# Reading a minibinder interface, mutant by mutant

The target is general odorant binding protein 2 from Grapholitini.

Target sequence: MALYWMVTVLLVVGGRMVDGTAEVMSLVTAHFGKALEQCREESQLSPEVLDEFHNFWREDFEVVHRELGCAIICMSNKFSLLQDDARMHHDNMHDYILSFPKGDVLSAKMVELIHNCEKQYDDISDDCSRVVKVAACFKVGATQAGIAPEVAMIEAVLEKY

Starting minibinder: PPSPKAQLLFLAAEGFAEQYAELEEELRRSRRASGRRRRRIRRLMEALLRNYVEFVEIVLNSD

Computed backbone of the complex, before any changes:
Amino acid sequence: MALYWMVTVLLVVGGRMVDGTAEVMSLVTAHFGKALEQCREESQLSPEVLDEFHNFWREDFEVVHRELGCAIICMSNKFSLLQDDARMHHDNMHDYILSFPKGDVLSAKMVELIHNCEKQYDDISDDCSRVVKVAACFKVGATQAGIAPEVAMIEAVLEKY
Amino acid sequence: PPSPKAQLLFLAAEGFAEQYAELEEELRRSRRASGRRRRRIRRLMEALLRNYVEFVEIVLNSD
């Protein structure tokens, strides 16, 4: 009786109900991406940066290009997410994530992952080069933690761009 | 099964309703708190509403 009930619950819950964080990451990524075109123009970056951001969460995409780091810095500044030294502003990042539906389940984990990645690359003085490595590190950490968005959801939201 | 856009709309509506109610309760509980804390809560509520409305518009105007 208990095993039968537990198997039934696992089939309903284990599939989808507990994990809303991937959907929140889709919303955050899409909103953050609204600054991309303006930042590409302002920072005089190549058009390839647009495709790199749109492919960021794809498993087969390698996050390595310095210009994407430059774009991320510009975009982060549009939302006041960086300190003067181009490292994460912890309180502002926390509040930014909290401003999305269900962002409360994601905010602490996302800030923690970014902070830990920043510590790994603290010795890189070039801001763009450091930020792209932090972003790559964050993508790996978010994927391993189960908070990376599903590609189908990212594509559905980002098609307009 | 619902489309990815329908799933995102449902998530956004559920999350918005829960979070907005929690922030309203926090604002009510913070009547004696500093003006800075109350302004932060109000800014979060405004941003949450704005982000929800904007997202719904994007999804409804997309095909």
């Amino acid at each position: 009786m208990a095993l039968y009930w537990m198997v039934t619950v696992l089939l309903v819950v284990g599939g989808r109900m507990v994990d809303g964080t991937a959907e929140v990451m889709s919303l955050v990524t899409a909103h953050f991406g609204k600054a991309l075109e303006q930042c590409r123009e302002e920072s005089q970056l190549s058009p390839e940066v647009l495709d790199e951001f749109h492919n960021f969460w794809r498993e087969d995409f390698e996050v390595v290009h310095r210009e994407l780091g430059c774009a991320i810095i510009c975009m982060s500044n549009k939302f006041s997410l960086l300190q003067d030294d181009a490292r994460m502003h912890h309180d502002n990042m926390h509040d930014y994530i909290l401003s999305f539906p269900k962002g409360d389940v994601l905010s602490a984990k996302m800030v923690e992952l970014i902070h830990n990645c920043e510590k790994q690359y603290d010795d890189i003085s070039d801001d763009c080069s450091r930020v792209v490595k932090v972003a790559a590190c964050f993508k790996v950490g978010a994927t391993q933690a189960g908070i990376a968005p599903e590609v189908a959801m990212i594509e559905a939201v980002l098609e307009k761009y | 099964p619902p489309s990815p856009k329908a799933q995102l709309l449902f998530l956004a509506a559920e999350g918005f309703a829960e979070q907005y109610a929690e922030l309203e309760e926090e604002l009510r509980r913070s009547r004696r708190a500093s003006g800075r804390r109350r302004r932060r809560i109000r800014r979060l509520m405004e941003a949450l509403l704005r982000n929800y409305v904007e997202f719904v518009e994007i999804v409804l105007n997309s095909d």

Every structure here, and every verdict on whether a change strengthens, weakens or maintains binding, is computed rather than measured.

## 1. Leu11Lys

Leu11, on the binder's first helix, rests against the target's Glu23 and Lys102. How is binding affected by Leu11Lys?

Negatively, the prediction says. The lysine still meets Glu23 but leaves Lys102, perhaps because the two positive charges repel. The starting design remains the current lead.

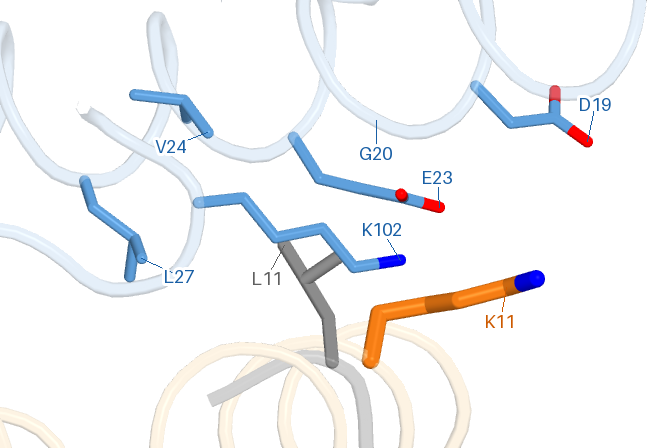
Leu11Lys, with the old side chain gray, the new one orange, and target residues including Glu23 and Lys102 blue. These views use one predicted model apiece and draw its polar contacts as dashes; only those that persist from model to model count as bonds in the text.

## 2. Arg40Asp

On the binder's second helix, Arg40 forms a salt bridge with the target's Asp95. Is Arg40Asp harmful or helpful?

Very harmful, by the computation. The mutant cannot be placed reliably on the target. Reversing the charge probably turns an attraction to Asp95 into a repulsion.

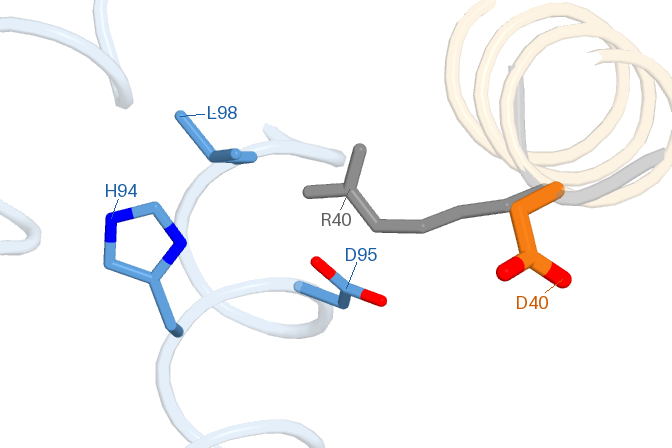
Arg40Asp laid onto the earlier design's pose, near target His94, Asp95 and Leu98.

## 3. Leu48Thr

The binder's Leu48, in helix 2, lies across target Ser99, Phe100 and Pro101. Can you tell whether Leu48Thr damages the interface?

No damage is predicted: binding likely holds. Threonine gives up that packing but hydrogen-bonds to the Ser99 backbone, while binder Phe16 picks up Phe100 and Pro101. These gains may offset the loss. The current lead keeps its leucine.

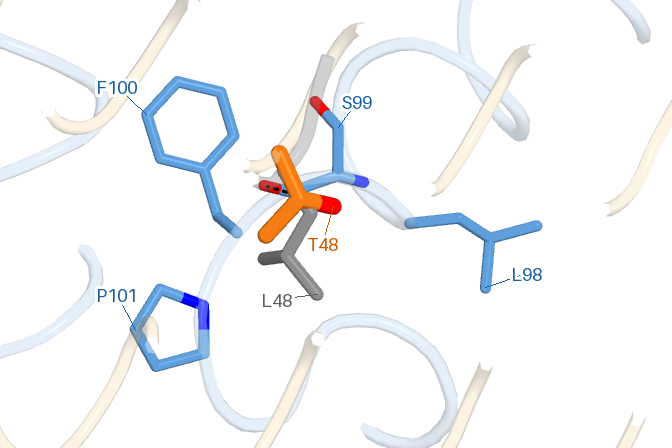
Leu48Thr beside target Ser99, Phe100 and Pro101.

## 4. Leu8Tyr/Arg40Gln

Binder Leu8, in helix 1, contacts target Glu23 and Met153, and binder Arg40 pairs with target Asp95. What does Leu8Tyr/Arg40Gln do to binding?

Predicted binding falls sharply, with no dependable docked arrangement. Tyrosine may be too bulky, and neutral glutamine cannot form a salt bridge, but we cannot divide the blame.

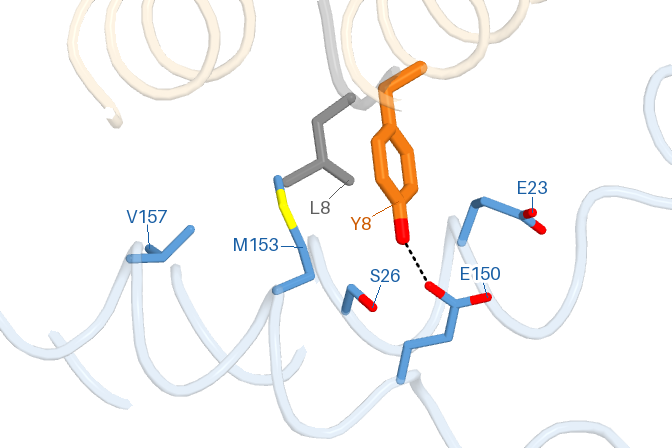
Leu8Tyr among target Glu23, Ser26, Met153 and Val157.

## 5. Leu8Ala/Gln19Glu

Further along helix 1 from Leu8 and its target partners Glu23 and Met153, binder Gln19 hydrogen-bonds to the target backbone at Leu98, Phe100 and Lys102. Does Leu8Ala/Gln19Glu help or hurt?

It is predicted to hurt, and the binder's placement becomes uncertain. Alanine offers less nonpolar surface, while glutamate lacks the amide that donates hydrogen bonds to backbone carbonyls. Either loss could be responsible.

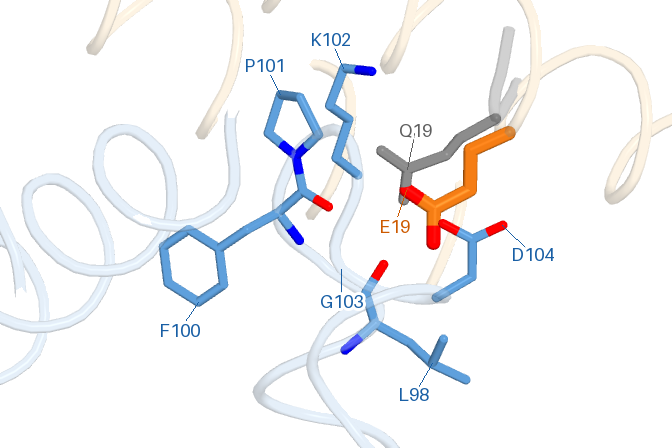
Gln19Glu beside target Leu98 and the stretch from Phe100 to Asp104.

## 6. Tyr52His

Tyr52, on binder helix 2, only grazes target Pro101. Would you expect Tyr52His to damage the interface?

Yes, modelled binding suffers. Histidine finds no lasting contact, the binder shifts, and its Leu48 comes away from target Phe100 and Pro101. The tyrosine may help position its neighbours despite touching so little itself.

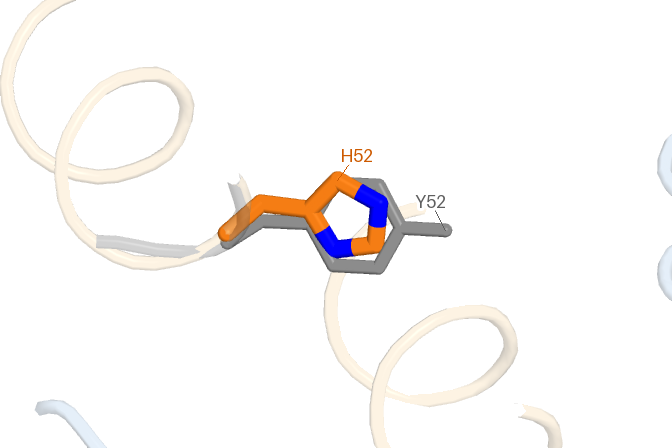
Tyr52His, with the old binder laid onto the new pose and no target residue close enough to draw.

## 7. Gly15Tyr/Ser30Arg

In binder helix 1, Gly15 brushes target Pro101 and Lys102, while Ser30 has no consistent partner on the target. How does binding respond to Gly15Tyr/Ser30Arg?

Very badly, in the prediction, and no trustworthy complex emerges. A large ring may not fit where glycine approaches the target's loop, though the arginine could also contribute.

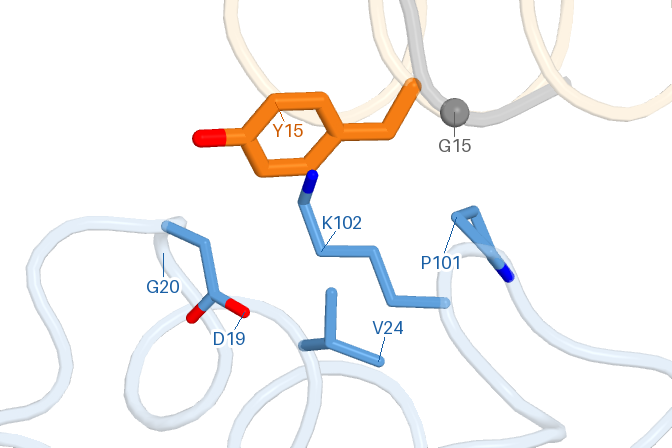
Gly15Tyr near target Gly20, Val24, Pro101 and Lys102.

## 8. Asp63Lys

Asp63, at the binder's C-terminus, makes no persistent contact with the target. Is Asp63Lys harmful or helpful?

Neither, apparently: predicted binding is about the same. The lysine just skims target Lys160, so this position is probably too peripheral for its charge to matter much. The change is not kept.

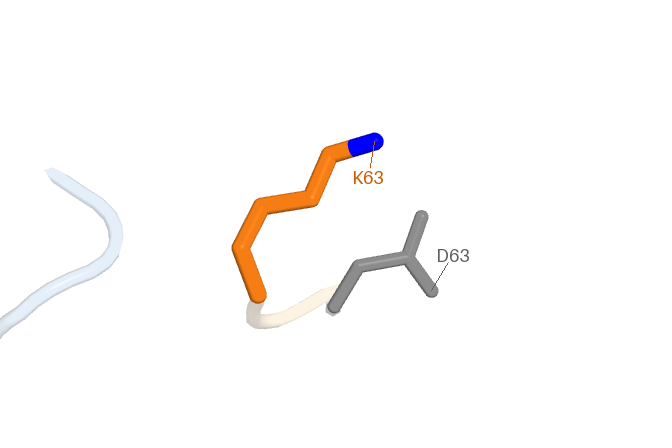
Asp63Lys, with no target residue near enough to be shown.

## 9. Leu48Asn/Ser62Tyr

Binder Leu48 covers target Ser99 through Pro101, and Ser62, in the binder's tail, leans on target Lys160. Does Leu48Asn/Ser62Tyr damage the interface?

Yes, binding is expected to suffer greatly, and the binding geometry is left unresolved. Threonine was tolerated at 48, so losing leucine is not enough to explain this. Asparagine may suit the helix or the site less well, or the tyrosine may interfere.

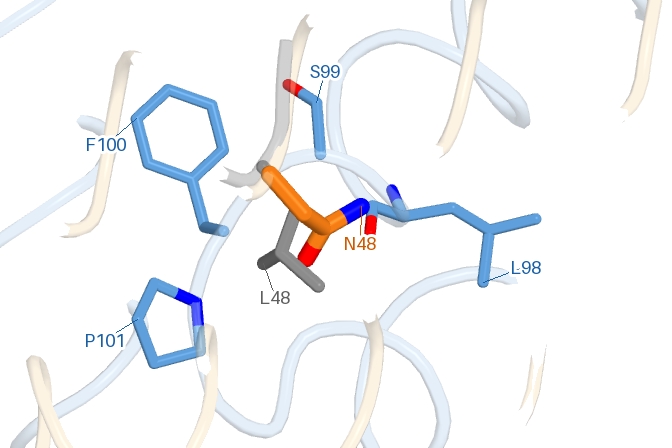
Leu48Asn laid onto the earlier design's pose, beside target Leu98 through Pro101.

## 10. Gln7Glu

Gln7, early in binder helix 1, sits against target Met153. How is binding affected by Gln7Glu?

It isn't, really, according to the calculation. The similarly shaped glutamate retains the Met153 contact, and its charge seems to cost little despite approaching target Glu23. The starting design is still the current lead.

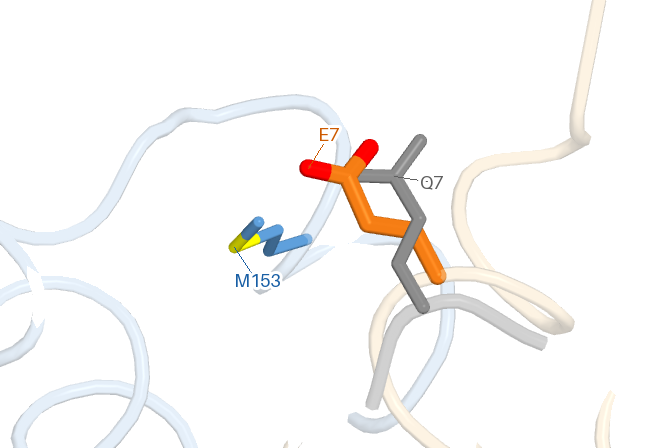
Gln7Glu next to target Met153.

## 11. Leu11Tyr

Return to binder Leu11, which touches target Glu23 and Lys102. Is Leu11Tyr a help or a hindrance?

A help, the prediction says, and this mutant becomes the current lead. Tyrosine keeps both partners, while binder Gln19 trades a backbone hydrogen bond at target Phe100 for one at Gly103. The ring plausibly offers a broader surface to the nonpolar stems of Glu23 and Lys102, without the charge that lysine brought.

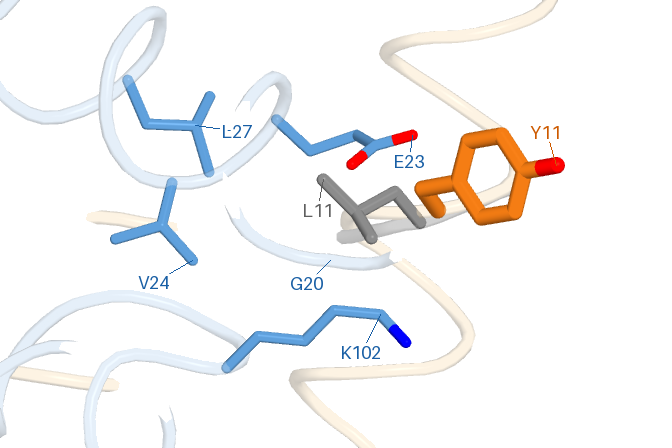
Leu11Tyr among target Gly20, Glu23, Val24, Leu27 and Lys102.

## 12. Leu44Ile

In the current lead, Leu44 of helix 2 nestles against target Asp95 and Leu98. Can you say whether Leu44Ile damages the interface?

It does not: computed binding improves, and Ile44 joins Tyr11 in the current lead. Isoleucine touches the same two residues, while binder Arg40 gains packing with Asp95. The different branching may fit better, though the contacts alone do not settle why.

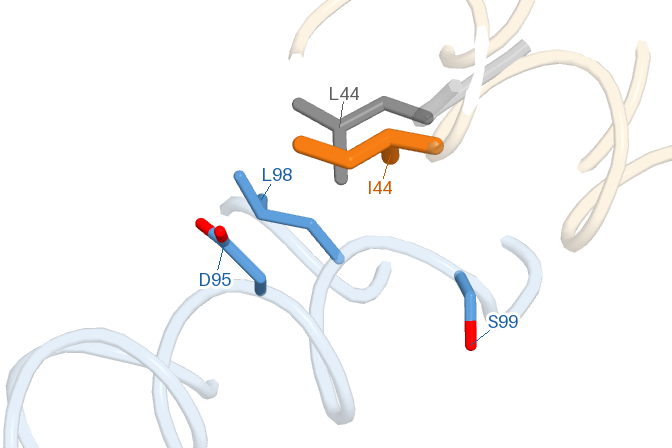
Leu44Ile beside target Asp95, Leu98 and Ser99.

## 13. Asn51Ser

Asn51, on binder helix 2, hydrogen-bonds to target His31 and to both the side chain and backbone of Ser99, and it lies against Phe100. How does binding fare with Asn51Ser?

Far worse, as modelled, with no convincing placement on the target. Serine is probably too short, and has too few bonding groups, to span those partners as the amide does.

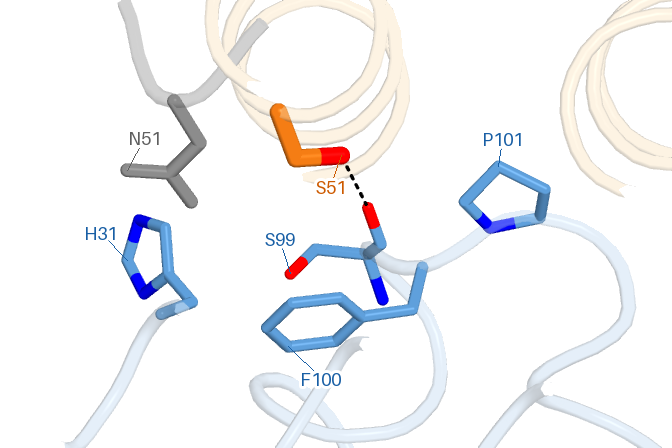
Asn51Ser near target His31, Ser99 and Phe100.

## 14. Gly15Asp

Binder Gly15 makes only glancing contact with target Pro101 and Lys102. Is Gly15Asp harmful or helpful?

Strongly harmful, by the prediction. Aspartate does meet Lys102 and hydrogen-bond to its backbone, but binder Glu14 loses its salt bridge to that lysine, and binder Pro4 and Gln7 leave target Ala152 and Met153. As the tyrosine mutant also suggested, a side chain here may keep helix 1 from seating properly.

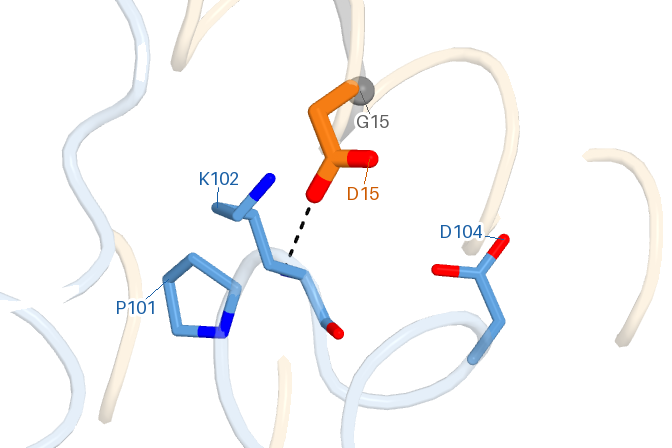
Gly15Asp near target Pro101, Lys102 and Asp104, with the old binder laid onto the new pose.

## 15. Ile44Ala

The binder's Ile44 presses against target Asp95 and Leu98. Would Ile44Ala damage the interface?

Yes, predicted binding suffers badly. Alanine holds no stable contact, the binder moves, and its Arg40 loses packing with Asp95. This position seems to need enough nonpolar bulk to reach the target.

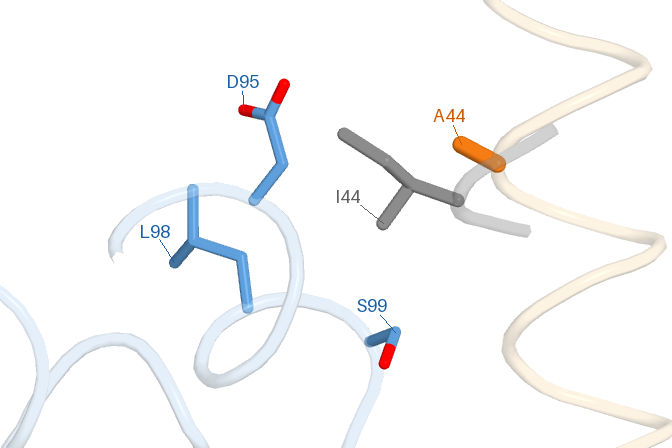
Ile44Ala with target Asp95, Leu98 and Ser99.

## 16. Leu8Glu

Binder Leu8 lies against target Glu23 and Met153. How is binding affected by Leu8Glu?

Very negatively, in the computation. Glutamate scarcely reaches Met153, and nearby binder residues Pro4, Gln7 and Tyr11 lose contacts too. A carboxylate is probably unwelcome between a nonpolar methionine and another acid. Made alone, this change shows that position 8 matters to the prediction in its own right.

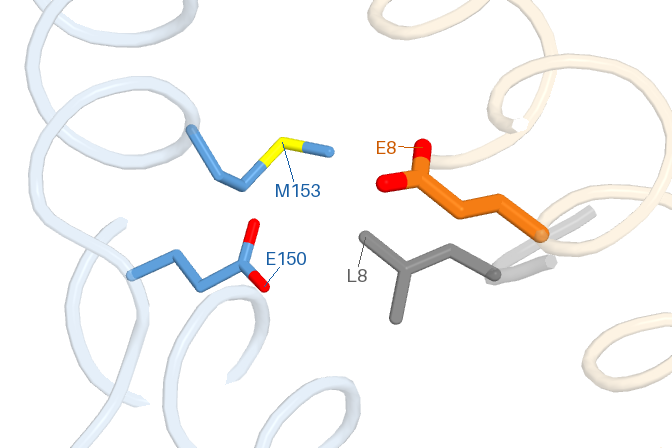
Leu8Glu near target Glu150 and Met153, with the old binder laid onto the new pose.

## 17. Glu54Leu

Glu54, on binder helix 2, forms a salt bridge with target Lys34. Does Glu54Leu hurt or help?

It hurts, the model suggests. Leucine makes only faint contact with Lys34, and the missing charge pair is the likely cost. The current lead keeps Glu54.

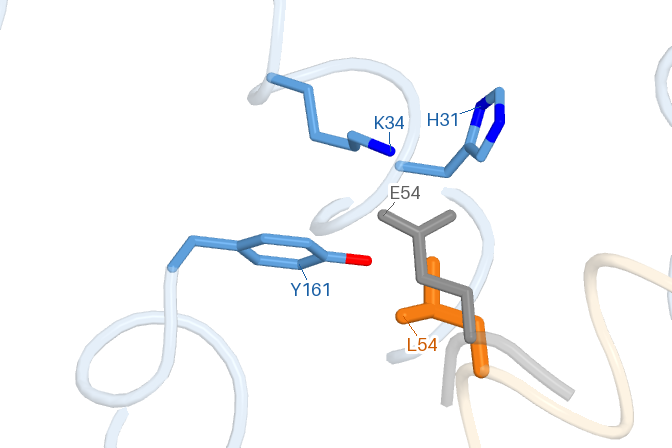
Glu54Leu beside target His31, Lys34 and Tyr161.

## 18. Tyr11Phe/Ala33Gly

In the current lead, Tyr11 contacts target Gly20 and Glu23, while Ala33, in the loop between the binder's helices, has no regular target partner. Can you tell whether Tyr11Phe/Ala33Gly damages the interface?

It is predicted to benefit binding, and both changes enter the current lead. Phenylalanine keeps Gly20 and Glu23 and also reaches target Val24, Leu27 and Lys102, although binder Glu14 loses its salt bridge to Lys102. Without the hydroxyl, the ring may settle further into this partly nonpolar patch. Glycine could also ease the turn, so neither change can claim the gain alone.

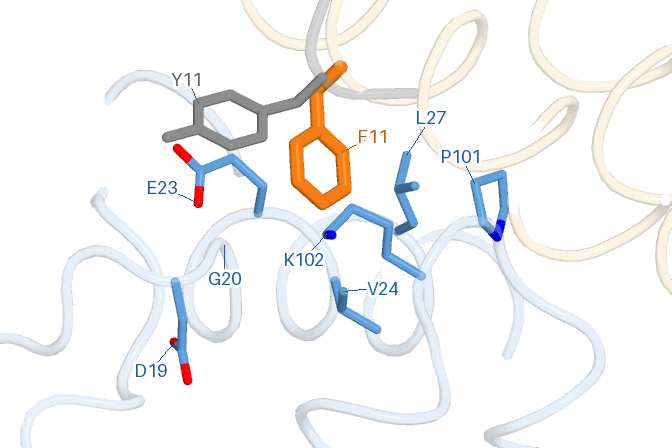
Tyr11Phe among target Gly20, Glu23, Val24, Leu27 and Lys102.

## What does this target want from a binder?

The best design overall carries Leu11Phe/Ala33Gly/Leu44Ile. It is predicted to bind far better than the starting design, and its interface is modelled with confidence.

Final sequence: PPSPKAQLLFFAAEGFAEQYAELEEELRRSRRGSGRRRRRIRRIMEALLRNYVEFVEIVLNSD

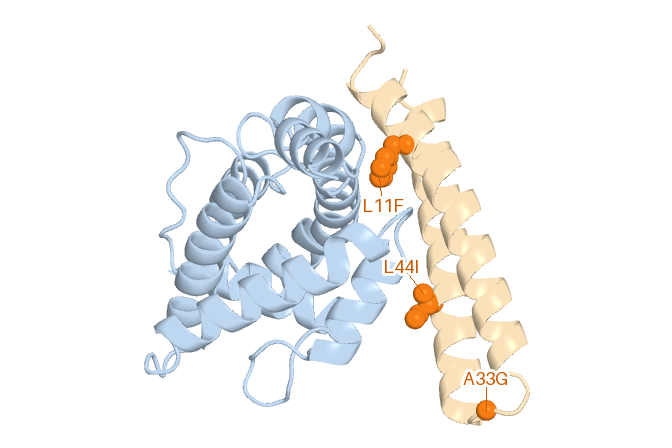
The whole final complex, with the target pale blue, the binder pale orange, and side chains that differ from the start as orange spheres.

On binder helix 1, the predictions favor leucine at 8, against target Met153 and Val157, and an aromatic ring at 11, where phenylalanine reaches target Val24 and Leu27. They also favor glycine at 15, leaving room for the target's loop at Pro101 and Lys102. Binder Gln19 bonds to that loop's backbone, so its amide looks worth keeping, though it was never changed alone.

On helix 2, they favor complementary charges: binder Arg40 for target Asp95, and binder Glu54 for target Lys34. Between these, they prefer a substantial nonpolar side chain at 44, with isoleucine the best of those tried, and asparagine at 51 to link target His31 and Ser99. Binder position 48 accepts leucine or threonine, and 52 does better with tyrosine than histidine. Positions 7 and 63 tolerate the charge changes tried.

The predictions argue against an acid at binder position 8, 15 or 40, a lysine at 11, a much smaller side chain at 44, a shorter one at 51, and trading the salt bridge at 54 for a nonpolar residue.